# A helical minibinder against the UPF0102 protein DEQ75_02000

The starting design is a 94-residue minibinder that lays its second and third helices along a helix near the N-terminus of its target, the UPF0102 protein DEQ75_02000 from Pseudomonadota.

Target sequence: MTKSRKKAEWNGRMAEHLVALFYRIRGYRLLHRRYRCHGGEIDLIMTRRSTFAFIEVKWRARADTPLDAVLPGPRQRRRIRAAASHFLAGIGMMEPVCRFDIVILSGWLNWLIYADTD

Starting binder: MSAEEQLEALRRRAGKAFKAAYKELKKRDPALARRFKEDFDLVRELIEMFMLGLADDPEIREDFGRYYRLVKQAVRIAFEAYGLDPSFLDEFPD

Computed backbone of the complex, before any changes:
């Protein structure tokens, strides 16, 4: 459904803004939105003190969609890690403190922050 | 009141509240005021996206109430994060 996909795209864009706001009020600074490199991409790159947060934002259009259907699979996780590595190499940090967060929004009022420490 | 009129009223009132709060916060703590402004700029962008979508996209118009509540919550969060009073939002029920 073309209408349904356009609405999902709008929800995703609005979700990214909300997630950025959420992290900013927790003390993070926004460095990049929709960072892309060869073989990698990530929705948000943010930093607080000496910690870098690499954040993927997922909009769950249906409340009954299983979480495993929206969580990144192995390929997407590799792409997120590739984007993080590319970014960090560009700023010259060798062993920065990093966190990889997956933020899932369901119905705008239900926020799940899933830390992917692997 | 039309969807466009409701959203524009909220936009104007939130902008007025922002200007007043920013002015007072800047007197006390200019660095904190700058952070507040940066955070509120994200809210301003959300409102602008919603205004454009409302004008151009029937799907956004059909779901006006959900987006309207989202924008109000974003305004509330931005004020509360800085200890600022968001009660002017009570003028704008769902």
């Amino acid at each position: 459904m073309t209408k349904s996909r356009k609405k999902a795209e709008w929800n995703g864009r609005m979700a990214e803004h909300l997630v950025a706001l959420f992290y900013r009020i927790r003390g993070y600074r926004l460095l990049h939105r929709r960072y892309r490199c060869h073989g990698g991409e990530i929705d948000l790159i943010m930093t607080r003190r000496s910690t870098f947060a690499f954040i993927e934002v997922k909009w769950r259009a249906r409340a009954d969609t299983p979480l495993d259907a929206v969580l990144p699979g192995p390929r997407q996780r590799r792409r997120i890690r590739a984007a993080a590595s590319h970014f960090l190499a560009g700023i010259g940090m060798m062993e920065p403190v990093c966190r990889f967060d997956i933020v899932i929004l369901s119905g705008w009022l239900n926020w799940l922050i899933y830390a992917d420490t692997d | 009141m039309s969807a466009e009129e409701q959203l524009e009223a909220l936009r104007r009132r939130a902008g007025k509240a922002f200007k007043a709060a920013y002015k007072e916060l800047k007197k006390r703590d200019p660095a904190l005021a700058r952070r507040f402004k940066e955070d509120f700029d994200l809210v301003r962008e959300l409102i602008e996206m919603f205004m454009l979508g409302l004008a151009d996209d029937p799907e956004i118009r059909e779901d006006f109430g959900r987006y309207y509540r989202l924008v109000k919550q974003a305004v509330r969060i931005a004020f509360e994060a800085y200890g600022l009073d968001p009660s002017f939002l009570d003028e704008f029920p769902d």

On binder helix 2, Leu42, Leu46 and Met49 cover a largely nonpolar stripe that includes target Trp10, Met14, Leu18 and Leu21. Polar contacts flank it: binder Glu38 and Asp39 pair with target Arg24, Glu45 with target His17, Asp63 with target Lys7, and Tyr67 with target Asn11. All structures and binding effects here are computed estimates that experiments would have to confirm. Each step mutates the working design, meaning the best binder so far.

## Helix 3 and the nonpolar stripe

The first step is Ala74→Leu, where the alanine just grazes target Leu18 and Leu21. The predicted consequence is weakened binding, so alanine stays. The variant cannot be placed on the target with confidence, which leaves crowding by the larger leucine as only a guess.

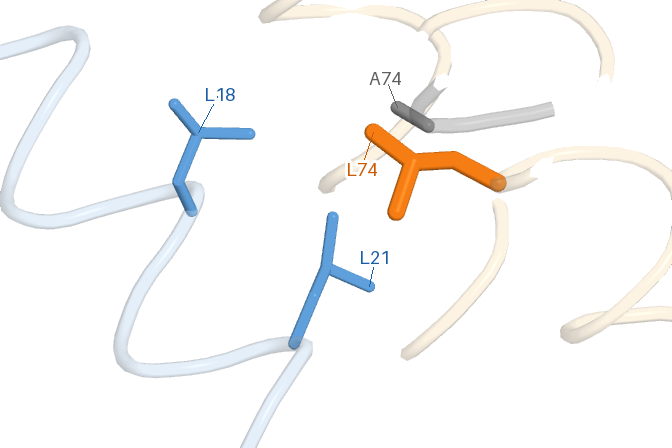
Ala74→Leu beside target Leu18 and Leu21, with the old side chain gray, the new one orange and target residues blue. In every panel, a dashed line is a polar contact in that particular model; the text counts only contacts that most of the models share.

Ile77→Gln replaces a side chain in light contact with target Ile25. With glutamine, modelled binding comes out weaker than for the working design. Again there is no reliable bound structure to inspect, though an amide may be a poor partner for this greasy patch.

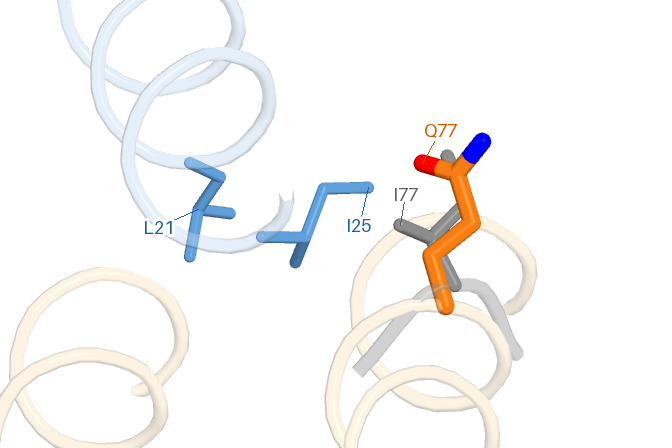
Ile77→Gln with target Leu21 and Ile25.

Arg66→Gln alters a residue that brushes target Trp59, Gly107 and Trp108. Against the working design, the predicted advantage goes to the variant, and Gln66 is carried forward. The glutamine settles against Trp108, while binder Glu45 gains a salt bridge to target Arg33 and binder Phe50 meets target Trp10. A shorter, neutral side chain probably fits this edge more easily.

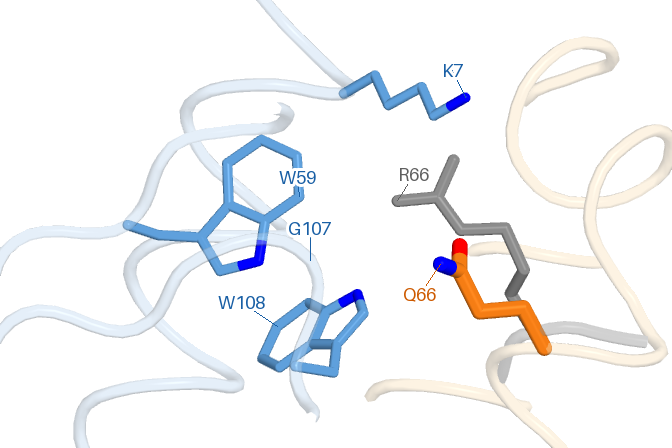
Arg66→Gln among target Lys7, Trp59, Gly107 and Trp108.

## Helix 2 and the interface rim

In Glu45→Asp + Leu46→Phe, the glutamate starts out bonded to target His17 and Arg33, and the leucine rests on target Met14, His17 and Leu18. The computed consequence is greatly weakened binding. Asp45 loses both its hydrogen bond and its salt bridge, whereas Phe46 keeps the leucine's neighbours. The acid may simply be too short, but the ring could share the blame.

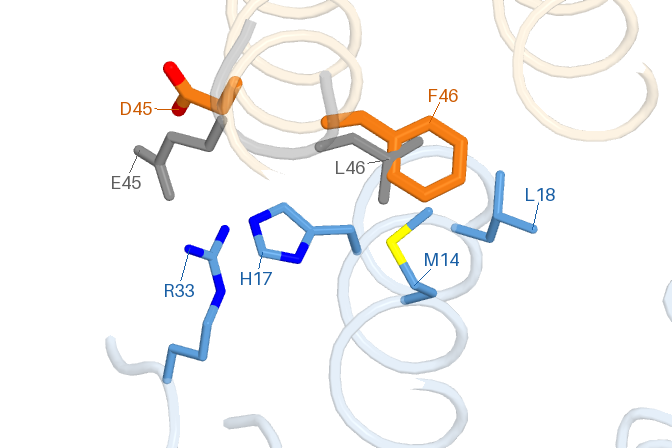
Glu45→Asp + Leu46→Phe with target Met14, His17, Leu18 and Arg33.

Leu54→Val + Ala81→Pro changes a leucine with no lasting target contact and a loop alanine lying against target Ile25. With this pair, predicted binding comes out stronger, and both join the working design. Val54 still has no steady partner and Pro81 still meets Ile25, so the contacts do not explain the gain. Proline might stiffen the loop, but neither mutation is tested alone.

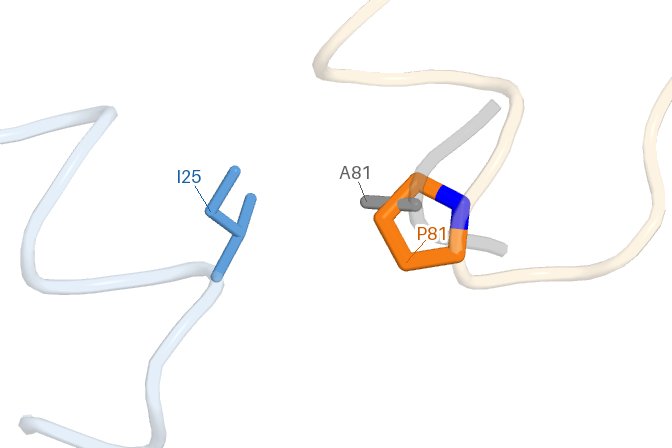
Ala81→Pro next to target Ile25.

Leu46→Val shortens the side chain that spans target Met14, His17 and Leu18. In the computed comparison, the working design has a large advantage. Valine holds Met14 and His17 but not Leu18, and a backbone hydrogen bond between binder Arg35 and target Arg24 disappears. Reach seems to matter here, and valine's β-branching is also less comfortable in a helix.

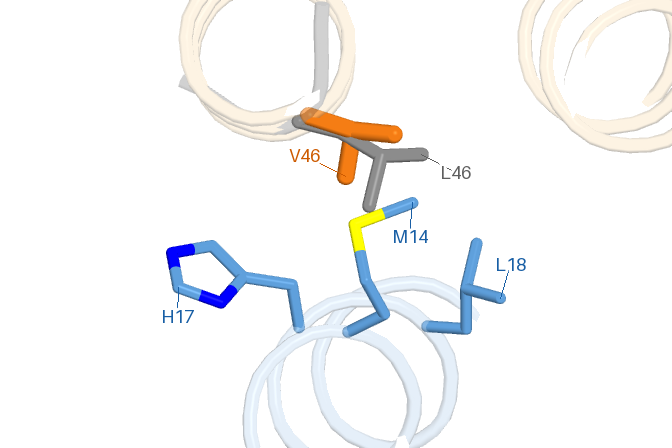
Leu46→Val with target Met14, His17 and Leu18.

Gly53→Ile adds a side chain where the binder only skims target Trp10. The expected consequence is much weaker binding. Isoleucine does lie against the indole, so the contacts alone do not account for the loss. Perhaps its bulk keeps the helix from seating closely.

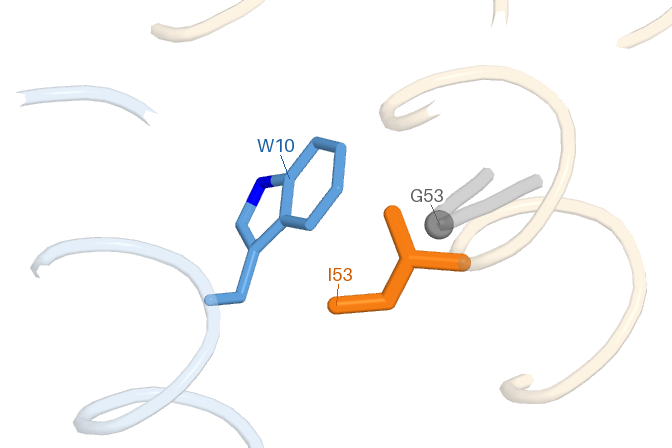
Gly53→Ile beside target Trp10.

## The edge around target Trp108

Leu70→Asn puts an amide where leucine touches target Leu18 and Trp108. With asparagine, modelled binding comes out far weaker than for the working design. The Trp108 contact survives, but the Leu18 contact goes, as does the bond from binder Arg35 to target Arg24. A short polar group probably pays to shed water here and gets little back.

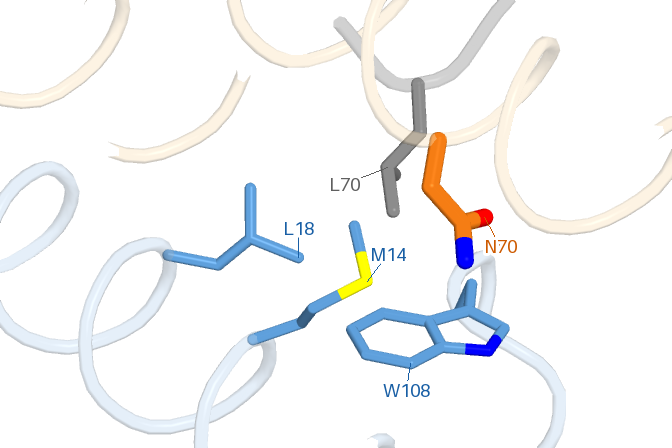
Leu70→Asn with target Met14, Leu18 and Trp108.

Gln66→Arg + Leu70→Ala changes two residues that lean on target Trp108, the leucine also reaching target Leu18. The predicted advantage lies with the working design. Ala70 retains only Trp108, and the restored arginine sits near the positive charge of target Lys7. Repulsion would fit the earlier preference for Gln66, although lost packing may contribute too.

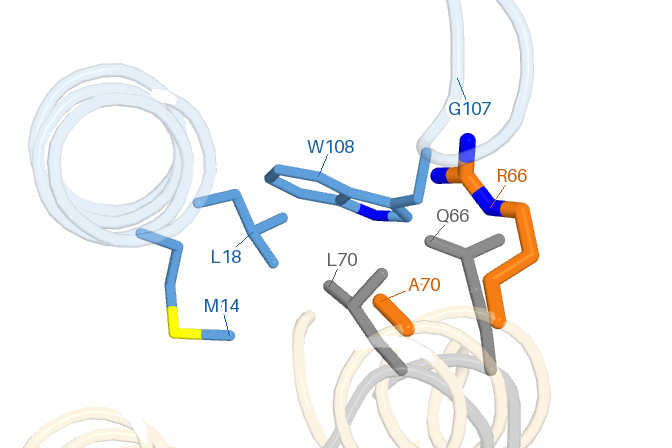
Gln66→Arg + Leu70→Ala with target Met14, Leu18, Gly107 and Trp108.

## From target Lys7 to Leu18

Leu46→Trp + Met49→Tyr replaces two residues that share target Met14 and His17, with the leucine extending to target Leu18 and the methionine to target Arg13. The computed consequence is sharply weakened binding. No trustworthy bound arrangement emerges. Two large rings could overfill the centre of the interface, but their effects cannot be separated.

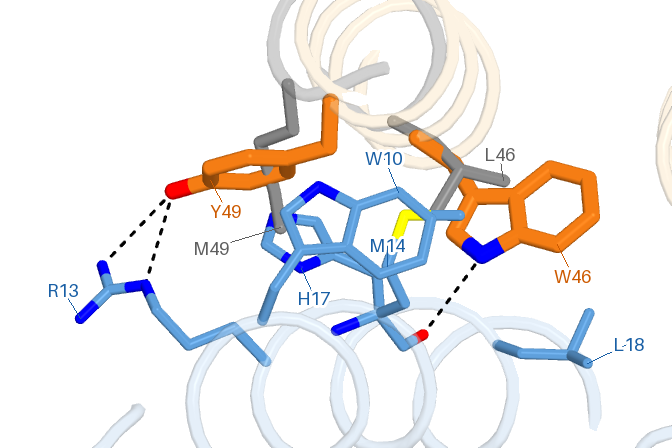
Leu46→Trp + Met49→Tyr with target Trp10, Arg13, Met14, His17 and Leu18.

Asp63→Asn neutralizes the acid that forms a salt bridge with target Lys7. With the amide, predicted binding comes out far weaker. Asn63 has no stable partner, and the hydrogen bond from binder Tyr67 to target Asn11 is lost, although binder Glu59 now pairs with Lys7. Since the side chain hardly changes size, charge at this particular position is probably what counts.

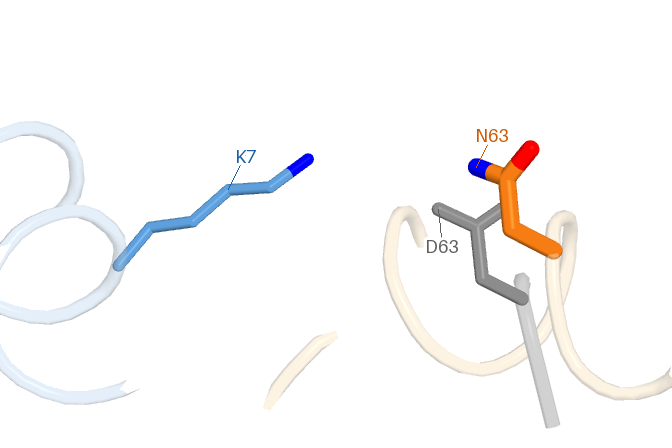
Asp63→Asn beside target Lys7.

Leu46→Pro returns to the leucine over target Met14, His17 and Leu18. Set against this variant, the working design has a wide modelled advantage. Proline misses Leu18, and neighbouring binder Met49 lets go of Met14 and His17. Proline lacks the backbone NH needed for helical hydrogen bonding, so it likely distorts this stretch of helix 2.

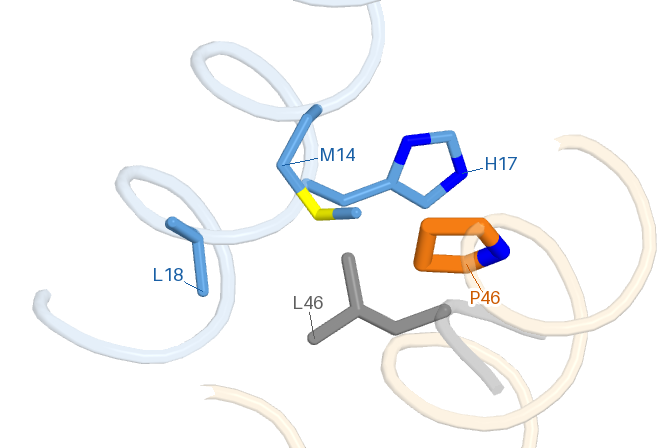
Leu46→Pro with target Met14, His17 and Leu18.

Ile60→Val removes one carbon from a side chain resting on target Trp10. The predicted consequence is weakened binding. Valine still touches Trp10, so no missing partner explains the result; it may just cover the ring less fully.

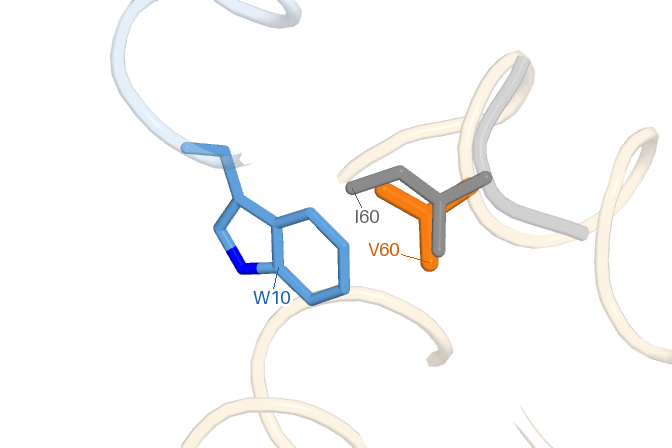
Ile60→Val against target Trp10.

Ile60→Tyr brings an aromatic ring to that same contact with target Trp10. With tyrosine, computed binding comes out far weaker than with isoleucine. The new residue touches target Lys7, Trp10 and Met14 and hydrogen-bonds to target Asn11. However, binder Leu42 loses target Leu21 and binder Leu46 loses Met14, suggesting that the ring makes its contacts by unseating helix 2.

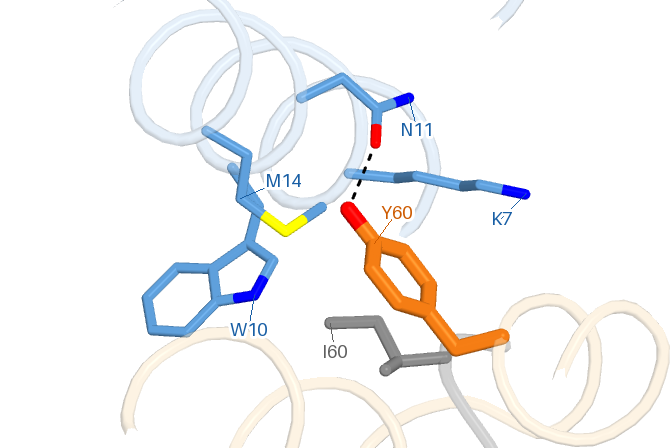
Ile60→Tyr among target Lys7, Trp10, Asn11 and Met14.

## Around target Arg24 and Arg33

In Glu45→Gln + Ile77→Tyr, the glutamate bridges target His17 and Arg33, and the isoleucine by now sits against target Leu21 and Ile25. The predicted comparison strongly favors the working design. Both new residues make only glancing contact with those partners. Glutamine cannot form the salt bridge, and tyrosine may fit the aliphatic patch poorly; either could drive the loss.

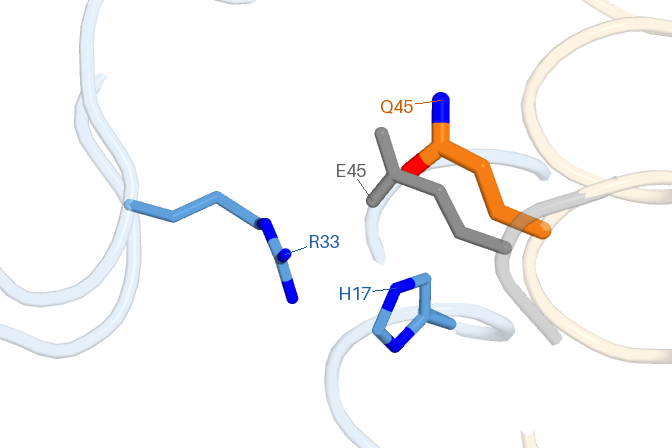
Glu45→Gln with target His17 and Arg33.

Glu38→Asn + Leu42→Ala changes an acid paired with target Arg24 and a leucine covering target Ala20 and Leu21. The modelled consequence is greatly weakened binding. Asn38 finds no lasting partner, and Ala42 rests on Arg24 instead. Binder Arg35 and Asp39 also lose their bonds to Arg24, and binder Glu45 its hydrogen bond to target His17. Together, the original residues appear to support a wider polar network.

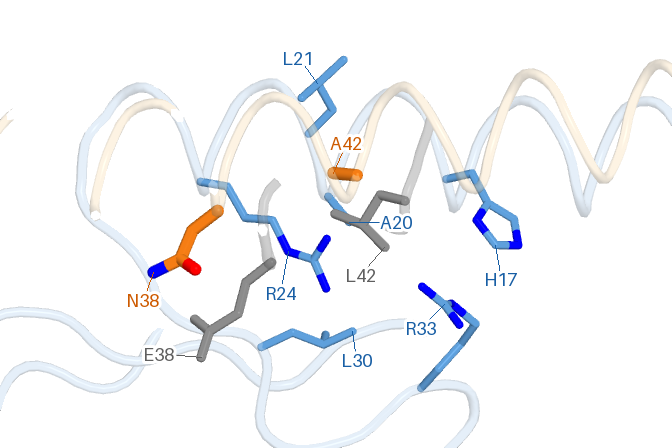
Glu38→Asn + Leu42→Ala with target His17, Ala20, Leu21, Arg24, Leu30 and Arg33.

## Over target Trp10 and Met14

Phe50→Met swaps a ring lying against target Trp10 for a flexible chain. With methionine, predicted binding comes out about equal, and the working design keeps phenylalanine. Met50 only grazes Trp10, which suggests that close packing from this position adds little.

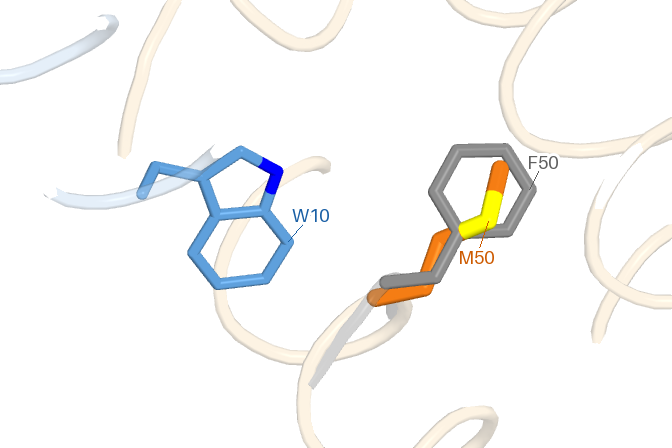
Phe50→Met beside target Trp10.

Ile60→Trp replaces the isoleucine on target Trp10 with an indole. The computed advantage goes to the working design by a large margin. Like tyrosine, tryptophan reaches target Lys7, Trp10 and Met14. Those contacts do not explain the loss, but the three substitutions together suggest a space closely matched to isoleucine.

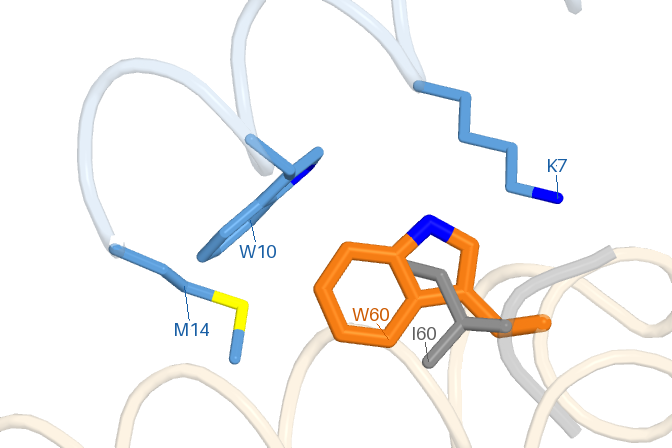
Ile60→Trp with target Lys7, Trp10 and Met14.

Leu46→Met puts an unbranched chain where leucine meets target Met14, His17 and Leu18. The predicted consequence is strengthened binding, and Met46 is kept. It holds the same partners, while binder Ile60 gains contact with target Lys7 and binder Arg35 loses its backbone bond to target Arg24. Methionine plausibly offers the reach that valine and proline lack, with more freedom to adapt than leucine or a ring.

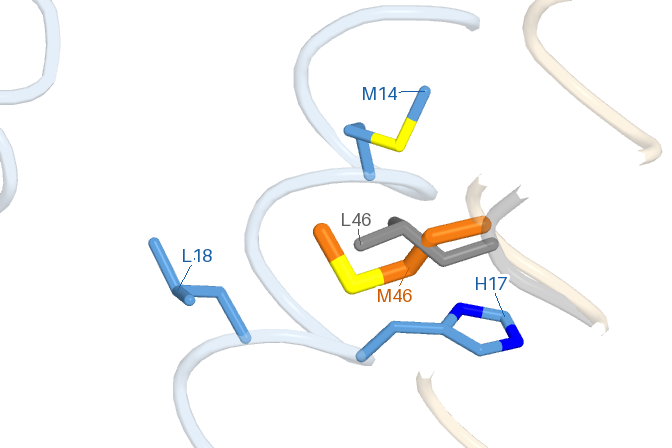
Leu46→Met with target Met14, His17 and Leu18.

## The interface as a whole

The best design carries Leu46→Met + Leu54→Val + Arg66→Gln + Ala81→Pro. It is predicted to bind far better than the starting design, and its interface is modelled with confidence.

Final binder: MSAEEQLEALRRRAGKAFKAAYKELKKRDPALARRFKEDFDLVREMIEMFMLGVADDPEIREDFGQYYRLVKQAVRIAFEPYGLDPSFLDEFPD

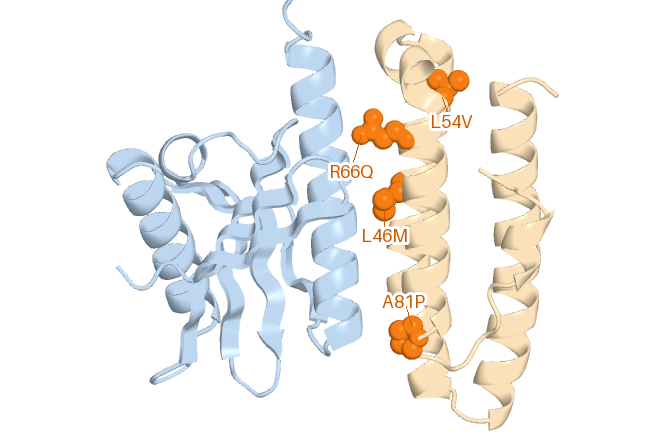
The final complex, with the target pale blue, the binder pale orange and side chains that differ from the start as orange spheres.

The predictions favor a binder that covers the target's nonpolar stripe with medium-sized hydrophobic side chains. The clearest preferences are methionine at binder position 46, reaching across target Met14, His17 and Leu18, isoleucine at 60 against target Trp10, and leucine at 70 beside target Trp108. Binder Leu42, Met49 and Ile77 complete that surface, though the first two are changed only in pairs. Val54 and Pro81 are likewise supported only together.

Around this core, the predictions favor acids facing the target's basic residues: Asp63 for target Lys7, Glu38 and Asp39 for target Arg24, and Glu45 for target Arg33 and His17. Of these, only Asp63 is tested alone. At binder position 66, neutral glutamine is preferred to arginine, and in the final model it both touches and hydrogen-bonds to target Trp108.

The predictions argue against neutralizing Asp63, shortening residues 46 or 60, putting proline at 46, and placing amides at 70 or 77. They also disfavor bulky replacements for Gly53 and Ala74 and large rings at 60, where touching more of the target goes with much weaker predicted binding.